Design review of an antibody Fv against UK114

The target was the RutC family protein UK114.

Target sequence: MAQLERKIIETSKNTPPPPFLSQAVSFNNMLFLSGSLGISKDTNKLVEGGAASEATQAIENIKNILEAGNSNLSQVLKTTIYLKDIKDYTAVNEVYFKYFNKDPPARTAFQVAVLPMNASVEIEVIAAVGNVVTSHAKL

Starting Fv, with each chain numbered sequentially: VH: QVQLVQSGAEVKKPGASVKVSCKAFGYTFTDYFLHWVRQAPGQGLEWVGWIFPENGITNYAQKFQGRVTMTRDTSISTAYMELSRLRSDDTAVYYCARLQVEKGAKDIWGQGTMVTVSS VL: DIQMTQSPSSVSASVGDRVTIACRASESVFFLLNWYQQRPGKAPQLLIYAATNLESGVPSRFSGSGSGTDFTLTINSLQPEDFATYYCQQYFEYPWTFGGGTKLEIK

All structures and changes in binding described here were computed, and none has been checked by experiment.

The first step mutated heavy leucine 99 to serine, at a CDR-H3 position with no consistent target contact. Predicted affinity decreased sharply, and the starting design remained the reference, the best design so far on which each step was built. The variant could not be placed on the target with confidence. The leucine may support the loop through internal packing that a small polar side chain cannot supply.

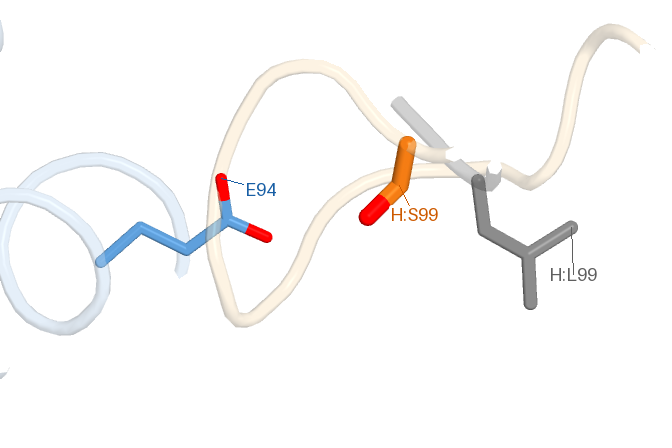
Heavy leucine 99 (gray) to serine (orange), overlaid on the reference pose, with target Glu94 in blue. Throughout, dashed lines are the polar contacts of just the one model drawn; the discussion ignores those that don't recur across predictions.

Light phenylalanine 30, which rested against target Ile86 from CDR-L1, was changed to tyrosine. Predicted affinity increased, and the variant became the reference. Tyr30 kept the same partner, so the contacts did not explain the gain. The added hydroxyl may suit a partly exposed site while the ring still covers the isoleucine.

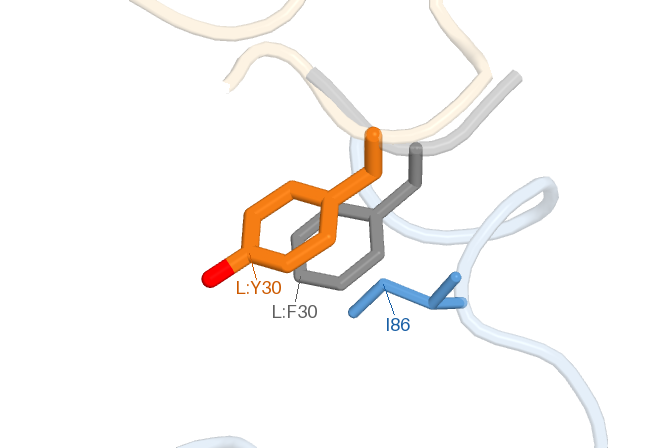
Light phenylalanine 30 to tyrosine, with target Ile86.

In CDR-H1, heavy histidine 35 only grazed target Glu94. Mutating it to leucine brought a large decrease in predicted affinity, and the histidine stayed. No reliable binding pose emerged. So faint a contact seemed unlikely to account for the loss, suggesting that the histidine's shape and hydrogen bonding help organize the antibody's own binding site.

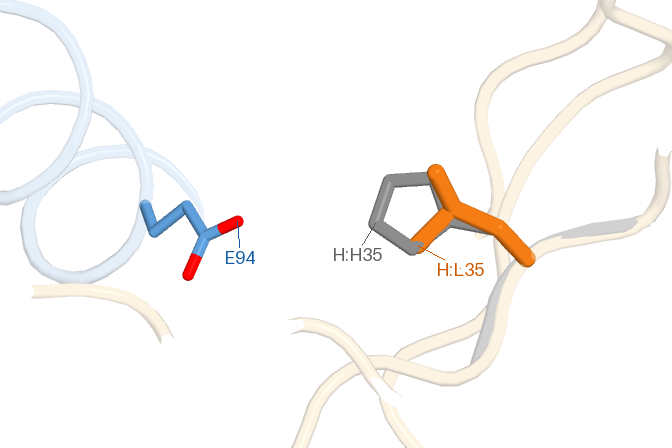
Heavy histidine 35 to leucine, overlaid on the reference pose, with target Glu94.

The next step changed light tyrosine 91 to aspartate in CDR-L3. The tyrosine lay against target Thr90 and hydrogen-bonded to it through the backbone. Predicted affinity decreased steeply, and the mutation was dropped. The modeled complex was too uncertain to assign contacts. Replacing a large ring with a short, charged group probably removed packing and put a carboxylate where it was poorly solvated.

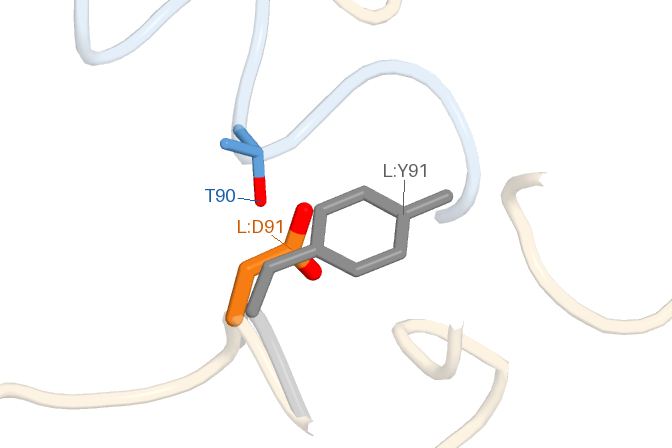
Light tyrosine 91 to aspartate, with target Thr90.

Light phenylalanine 31, a CDR-L1 residue that just brushed target Ile86 in the reference, was mutated to leucine. This increased predicted affinity and was carried forward with light Tyr30. Leu31 settled against target Lys87, while light Tyr94 lost its contact with target Phe97. The smaller side chain may fit better along the hydrocarbon part of the lysine, enough to outweigh any cost of that loss.

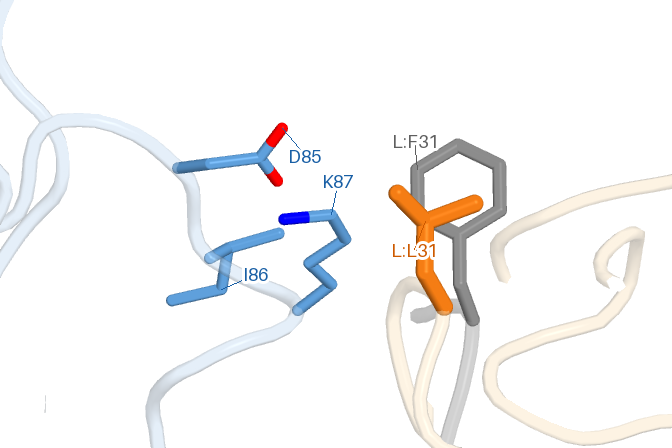
Light phenylalanine 31 to leucine, with target Asp85, Ile86 and Lys87.

In CDR-L2, light asparagine 53 had no stable target contact and was changed to aspartate. An increase in predicted affinity made this variant the new reference. Asp53 formed a salt bridge with target Lys87. Because asparagine and aspartate are nearly the same size, the new charge pairing was the likely source of the gain.

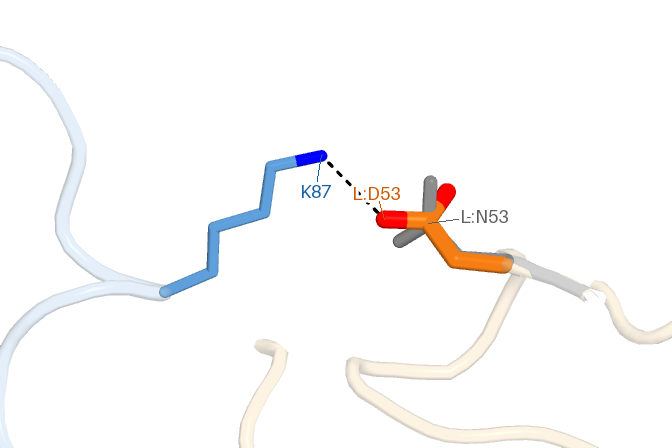
Light asparagine 53 to aspartate, with target Lys87.

The adjacent light threonine 52, also without a regular partner on the target, was mutated to aspartate. Predicted affinity was essentially unchanged, so the reference kept threonine. Asp52 made a salt bridge with target Lys87, and light Leu31 gained a contact with target Ile86. With light Asp53 already paired to that lysine, a second acid may have added too little to repay desolvation and repulsion between neighbors.

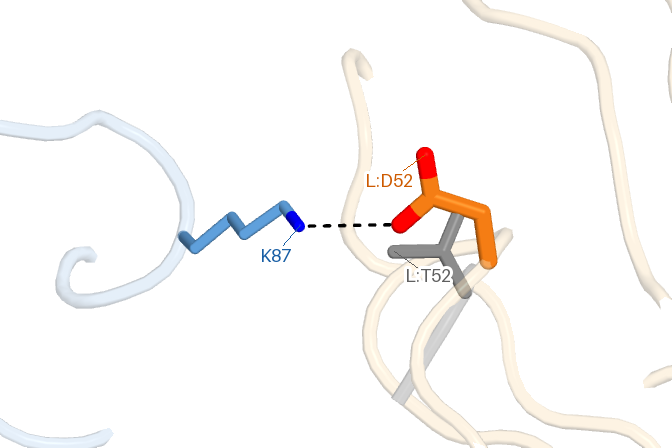
Light threonine 52 to aspartate, with target Lys87.

Light leucine 31, which lay along target Lys87, was then changed to aspartate. Predicted affinity decreased, and the leucine was retained. The new carboxylate sat close to target Asp85. Repulsion between the two acids, together with the loss of nonpolar packing, probably outweighed any attraction to the nearby lysine.

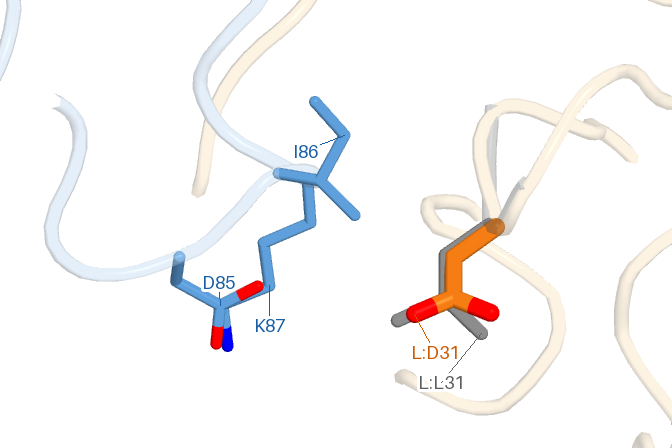
Light leucine 31 to aspartate, with target Asp85, Ile86 and Lys87.

Another CDR-L1 step mutated light leucine 32 to tyrosine. The leucine touched both Lys87 and Tyr89 of the target. The result was a large decrease in predicted affinity, and the reference stood. The variant had no dependable pose to inspect, but a long, rigid ring plausibly did not fit the space that leucine occupied against those residues.

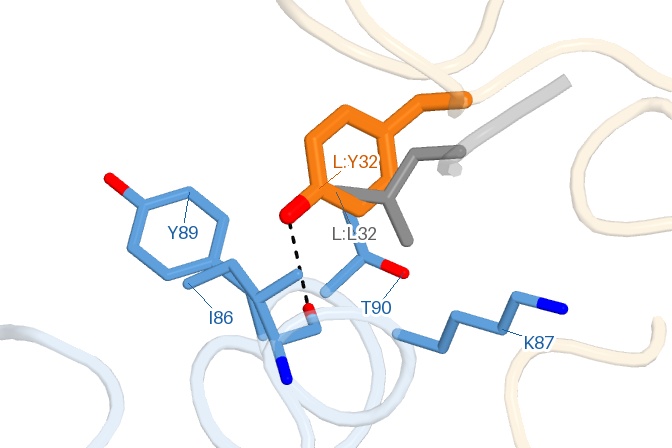
Light leucine 32 to tyrosine, with target Ile86, Lys87, Tyr89 and Thr90.

Light tyrosine 91, with its packing and backbone hydrogen bond to target Thr90, was next changed to phenylalanine. Predicted affinity stayed about level, and the mutation was not adopted. Phe91 preserved both interactions. Elsewhere, light Leu31 reached target Ile86, light Tyr49 hydrogen-bonded to the backbone of target Lys87, and light Thr52 also hydrogen-bonded to that lysine, all without net benefit. The ring at position 91 appeared to matter more than its hydroxyl.

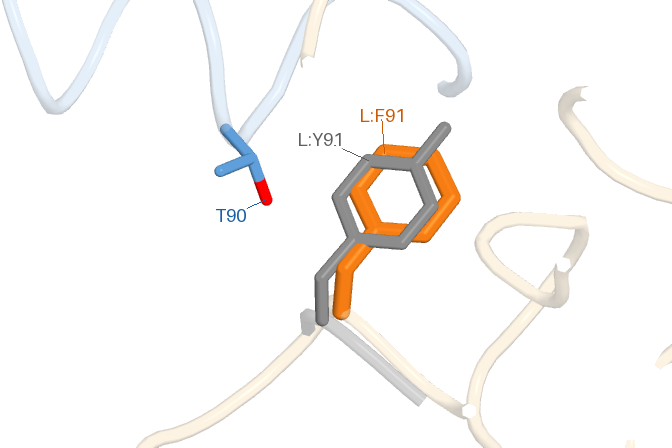
Light tyrosine 91 to phenylalanine, with target Thr90.

In CDR-H3, heavy glutamate 102 sat against target Ala91 and was shortened to aspartate. There was no appreciable change in predicted affinity, and glutamate stayed in the reference. Asp102 touched the same alanine, which suggested that this contact did not depend on the exact reach of the acid.

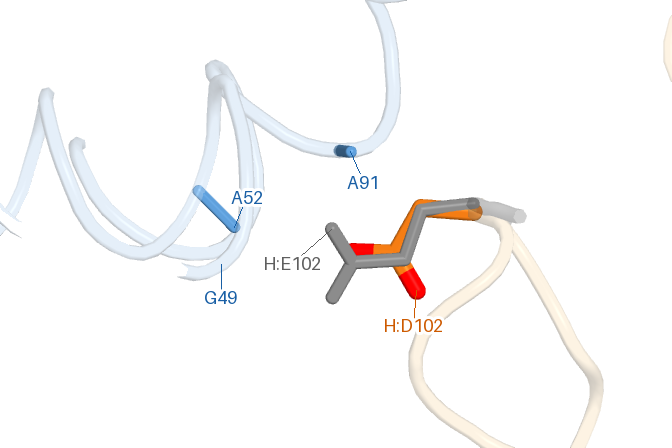
Heavy glutamate 102 to aspartate, with target Gly49, Ala52 and Ala91.

Light tyrosine 30, whose side chain met target Ile86, was mutated to asparagine. This decreased predicted affinity and was set aside. Asn30 still contacted the isoleucine, but a small polar amide probably covered its hydrophobic surface less well than an aromatic ring.

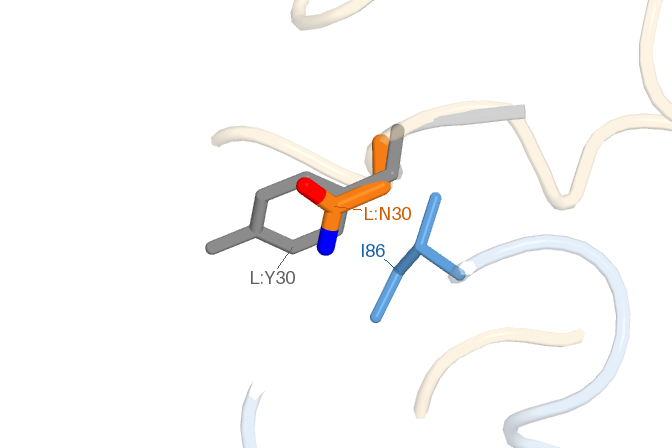
Light tyrosine 30 to asparagine, with target Ile86.

Heavy histidine 35, in marginal contact with target Glu94, was changed to tryptophan. Predicted affinity decreased, leaving the reference as it was. Trp35 did make fuller contact with the glutamate, but its bulk may have disturbed the surrounding antibody residues. Taken with the leucine result, this pointed to a need for histidine's particular size and polarity.

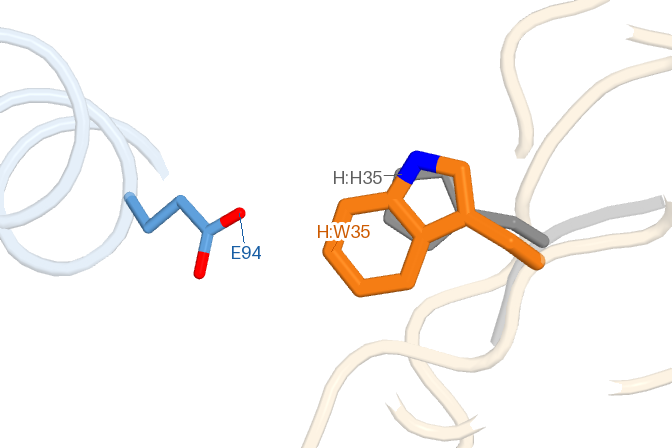
Heavy histidine 35 to tryptophan, with target Glu94.

In CDR-H2, heavy phenylalanine 52 leaned on target Lys98 and was mutated to glutamate. Predicted affinity held roughly steady, and the phenylalanine was kept. Glu52 also lay against the lysine, but no salt bridge appeared. The position seemed tolerant of quite different side chains, and an opposite charge nearby was not enough for a gain.

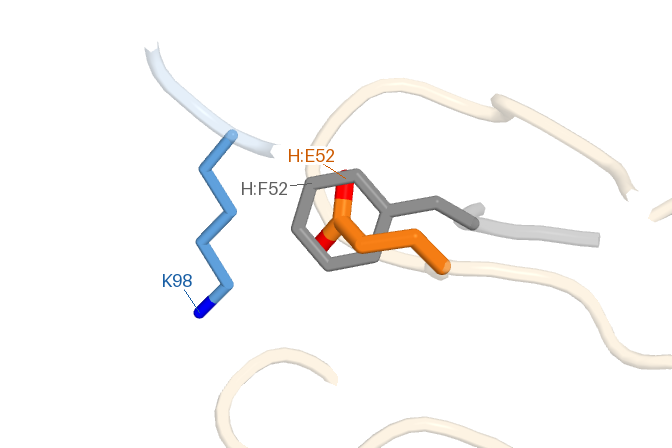
Heavy phenylalanine 52 to glutamate, with target Lys98.

Light tyrosine 30, the partner of target Ile86, was changed to tryptophan. A decrease in predicted affinity followed, and tyrosine remained. Trp30 touched target Tyr89 as well as Ile86, so the contacts alone did not explain the loss. The larger ring may have fitted awkwardly or lacked a benefit provided by the tyrosine hydroxyl.

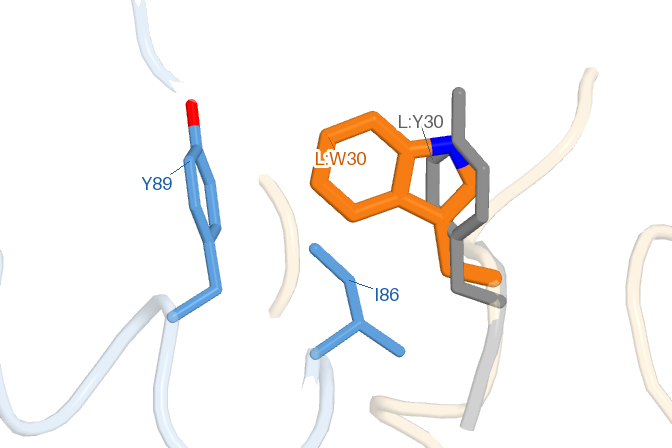
Light tyrosine 30 to tryptophan, with target Ile86 and Tyr89.

Light tyrosine 91, which held target Thr90 through both packing and a backbone hydrogen bond, was mutated to proline. Predicted affinity decreased, and the reference was unchanged. Pro91 kept the hydrogen bond but lost the packing. This supported the inference from aspartate and phenylalanine that an aromatic ring matters here, although proline may also have strained the loop.

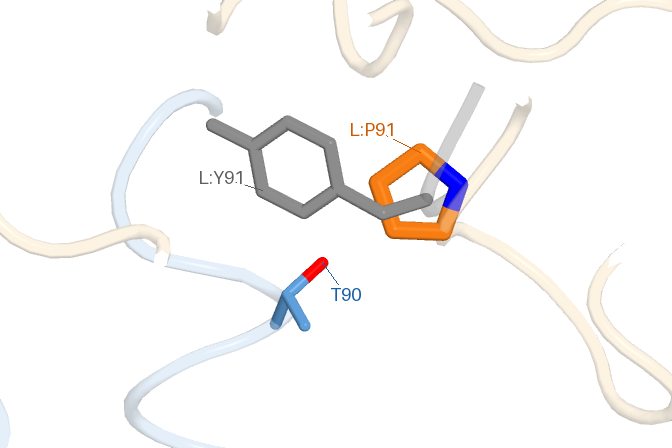
Light tyrosine 91 to proline, with target Thr90.

The best design overall carried three mutations, all in the light chain: phenylalanine 30 to tyrosine, phenylalanine 31 to leucine and asparagine 53 to aspartate. Its predicted affinity was greatly increased over the start, and its interface was modeled with moderate confidence.

Final Fv: VH: QVQLVQSGAEVKKPGASVKVSCKAFGYTFTDYFLHWVRQAPGQGLEWVGWIFPENGITNYAQKFQGRVTMTRDTSISTAYMELSRLRSDDTAVYYCARLQVEKGAKDIWGQGTMVTVSS VL: DIQMTQSPSSVSASVGDRVTIACRASESVYLLLNWYQQRPGKAPQLLIYAATDLESGVPSRFSGSGSGTDFTLTINSLQPEDFATYYCQQYFEYPWTFGGGTKLEIK

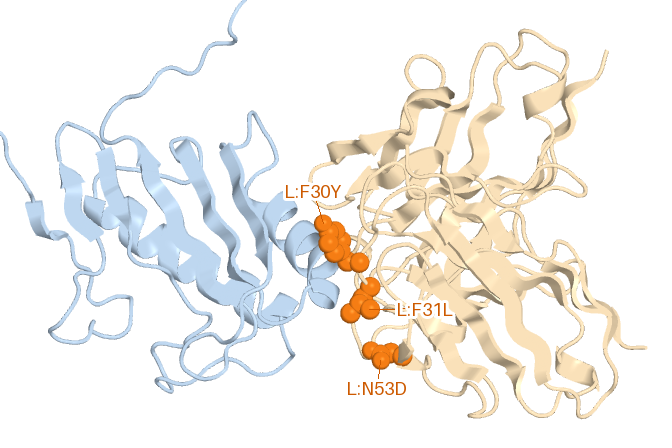
The final complex, with the target in pale blue, the Fv in pale orange and the side chains that differ from the start as orange spheres.

The predictions favored a binder whose light chain fitted closely to the helical stretch from target Ile86 to Thr90. Target Ile86 was best served by tyrosine at light 30, ahead of phenylalanine, asparagine and tryptophan. Target Lys87 favored aliphatic packing from leucines at light 31 and 32, with a salt bridge from aspartate at light 53. Target Thr90 favored tyrosine or phenylalanine at light 91, combining ring packing with a backbone hydrogen bond. Light Ala50, Phe92 and Trp96 completed this patch against target Lys87, Tyr89 and Thr90, respectively, but were never varied.

On the heavy chain, Val101 covered target Thr90, Ala91 and Glu94, while heavy Phe33 met target Glu94 and heavy Ile57 met target Asn101. These positions also went untested. Heavy 102 accepted either acid against target Ala91, and heavy 52 accepted phenylalanine or glutamate against target Lys98.

The predictions favored keeping heavy His35 and Leu99, even though they had little or no direct contact with the target. They disfavored an acid at light 31 near target Asp85, a bulky tyrosine at light 32 and loss of the aromatic ring at light 91. A second acid beside target Lys87 offered no predicted advantage, and the extra contacts made by tryptophan at light 30 or heavy 35 came with decreased predicted affinity.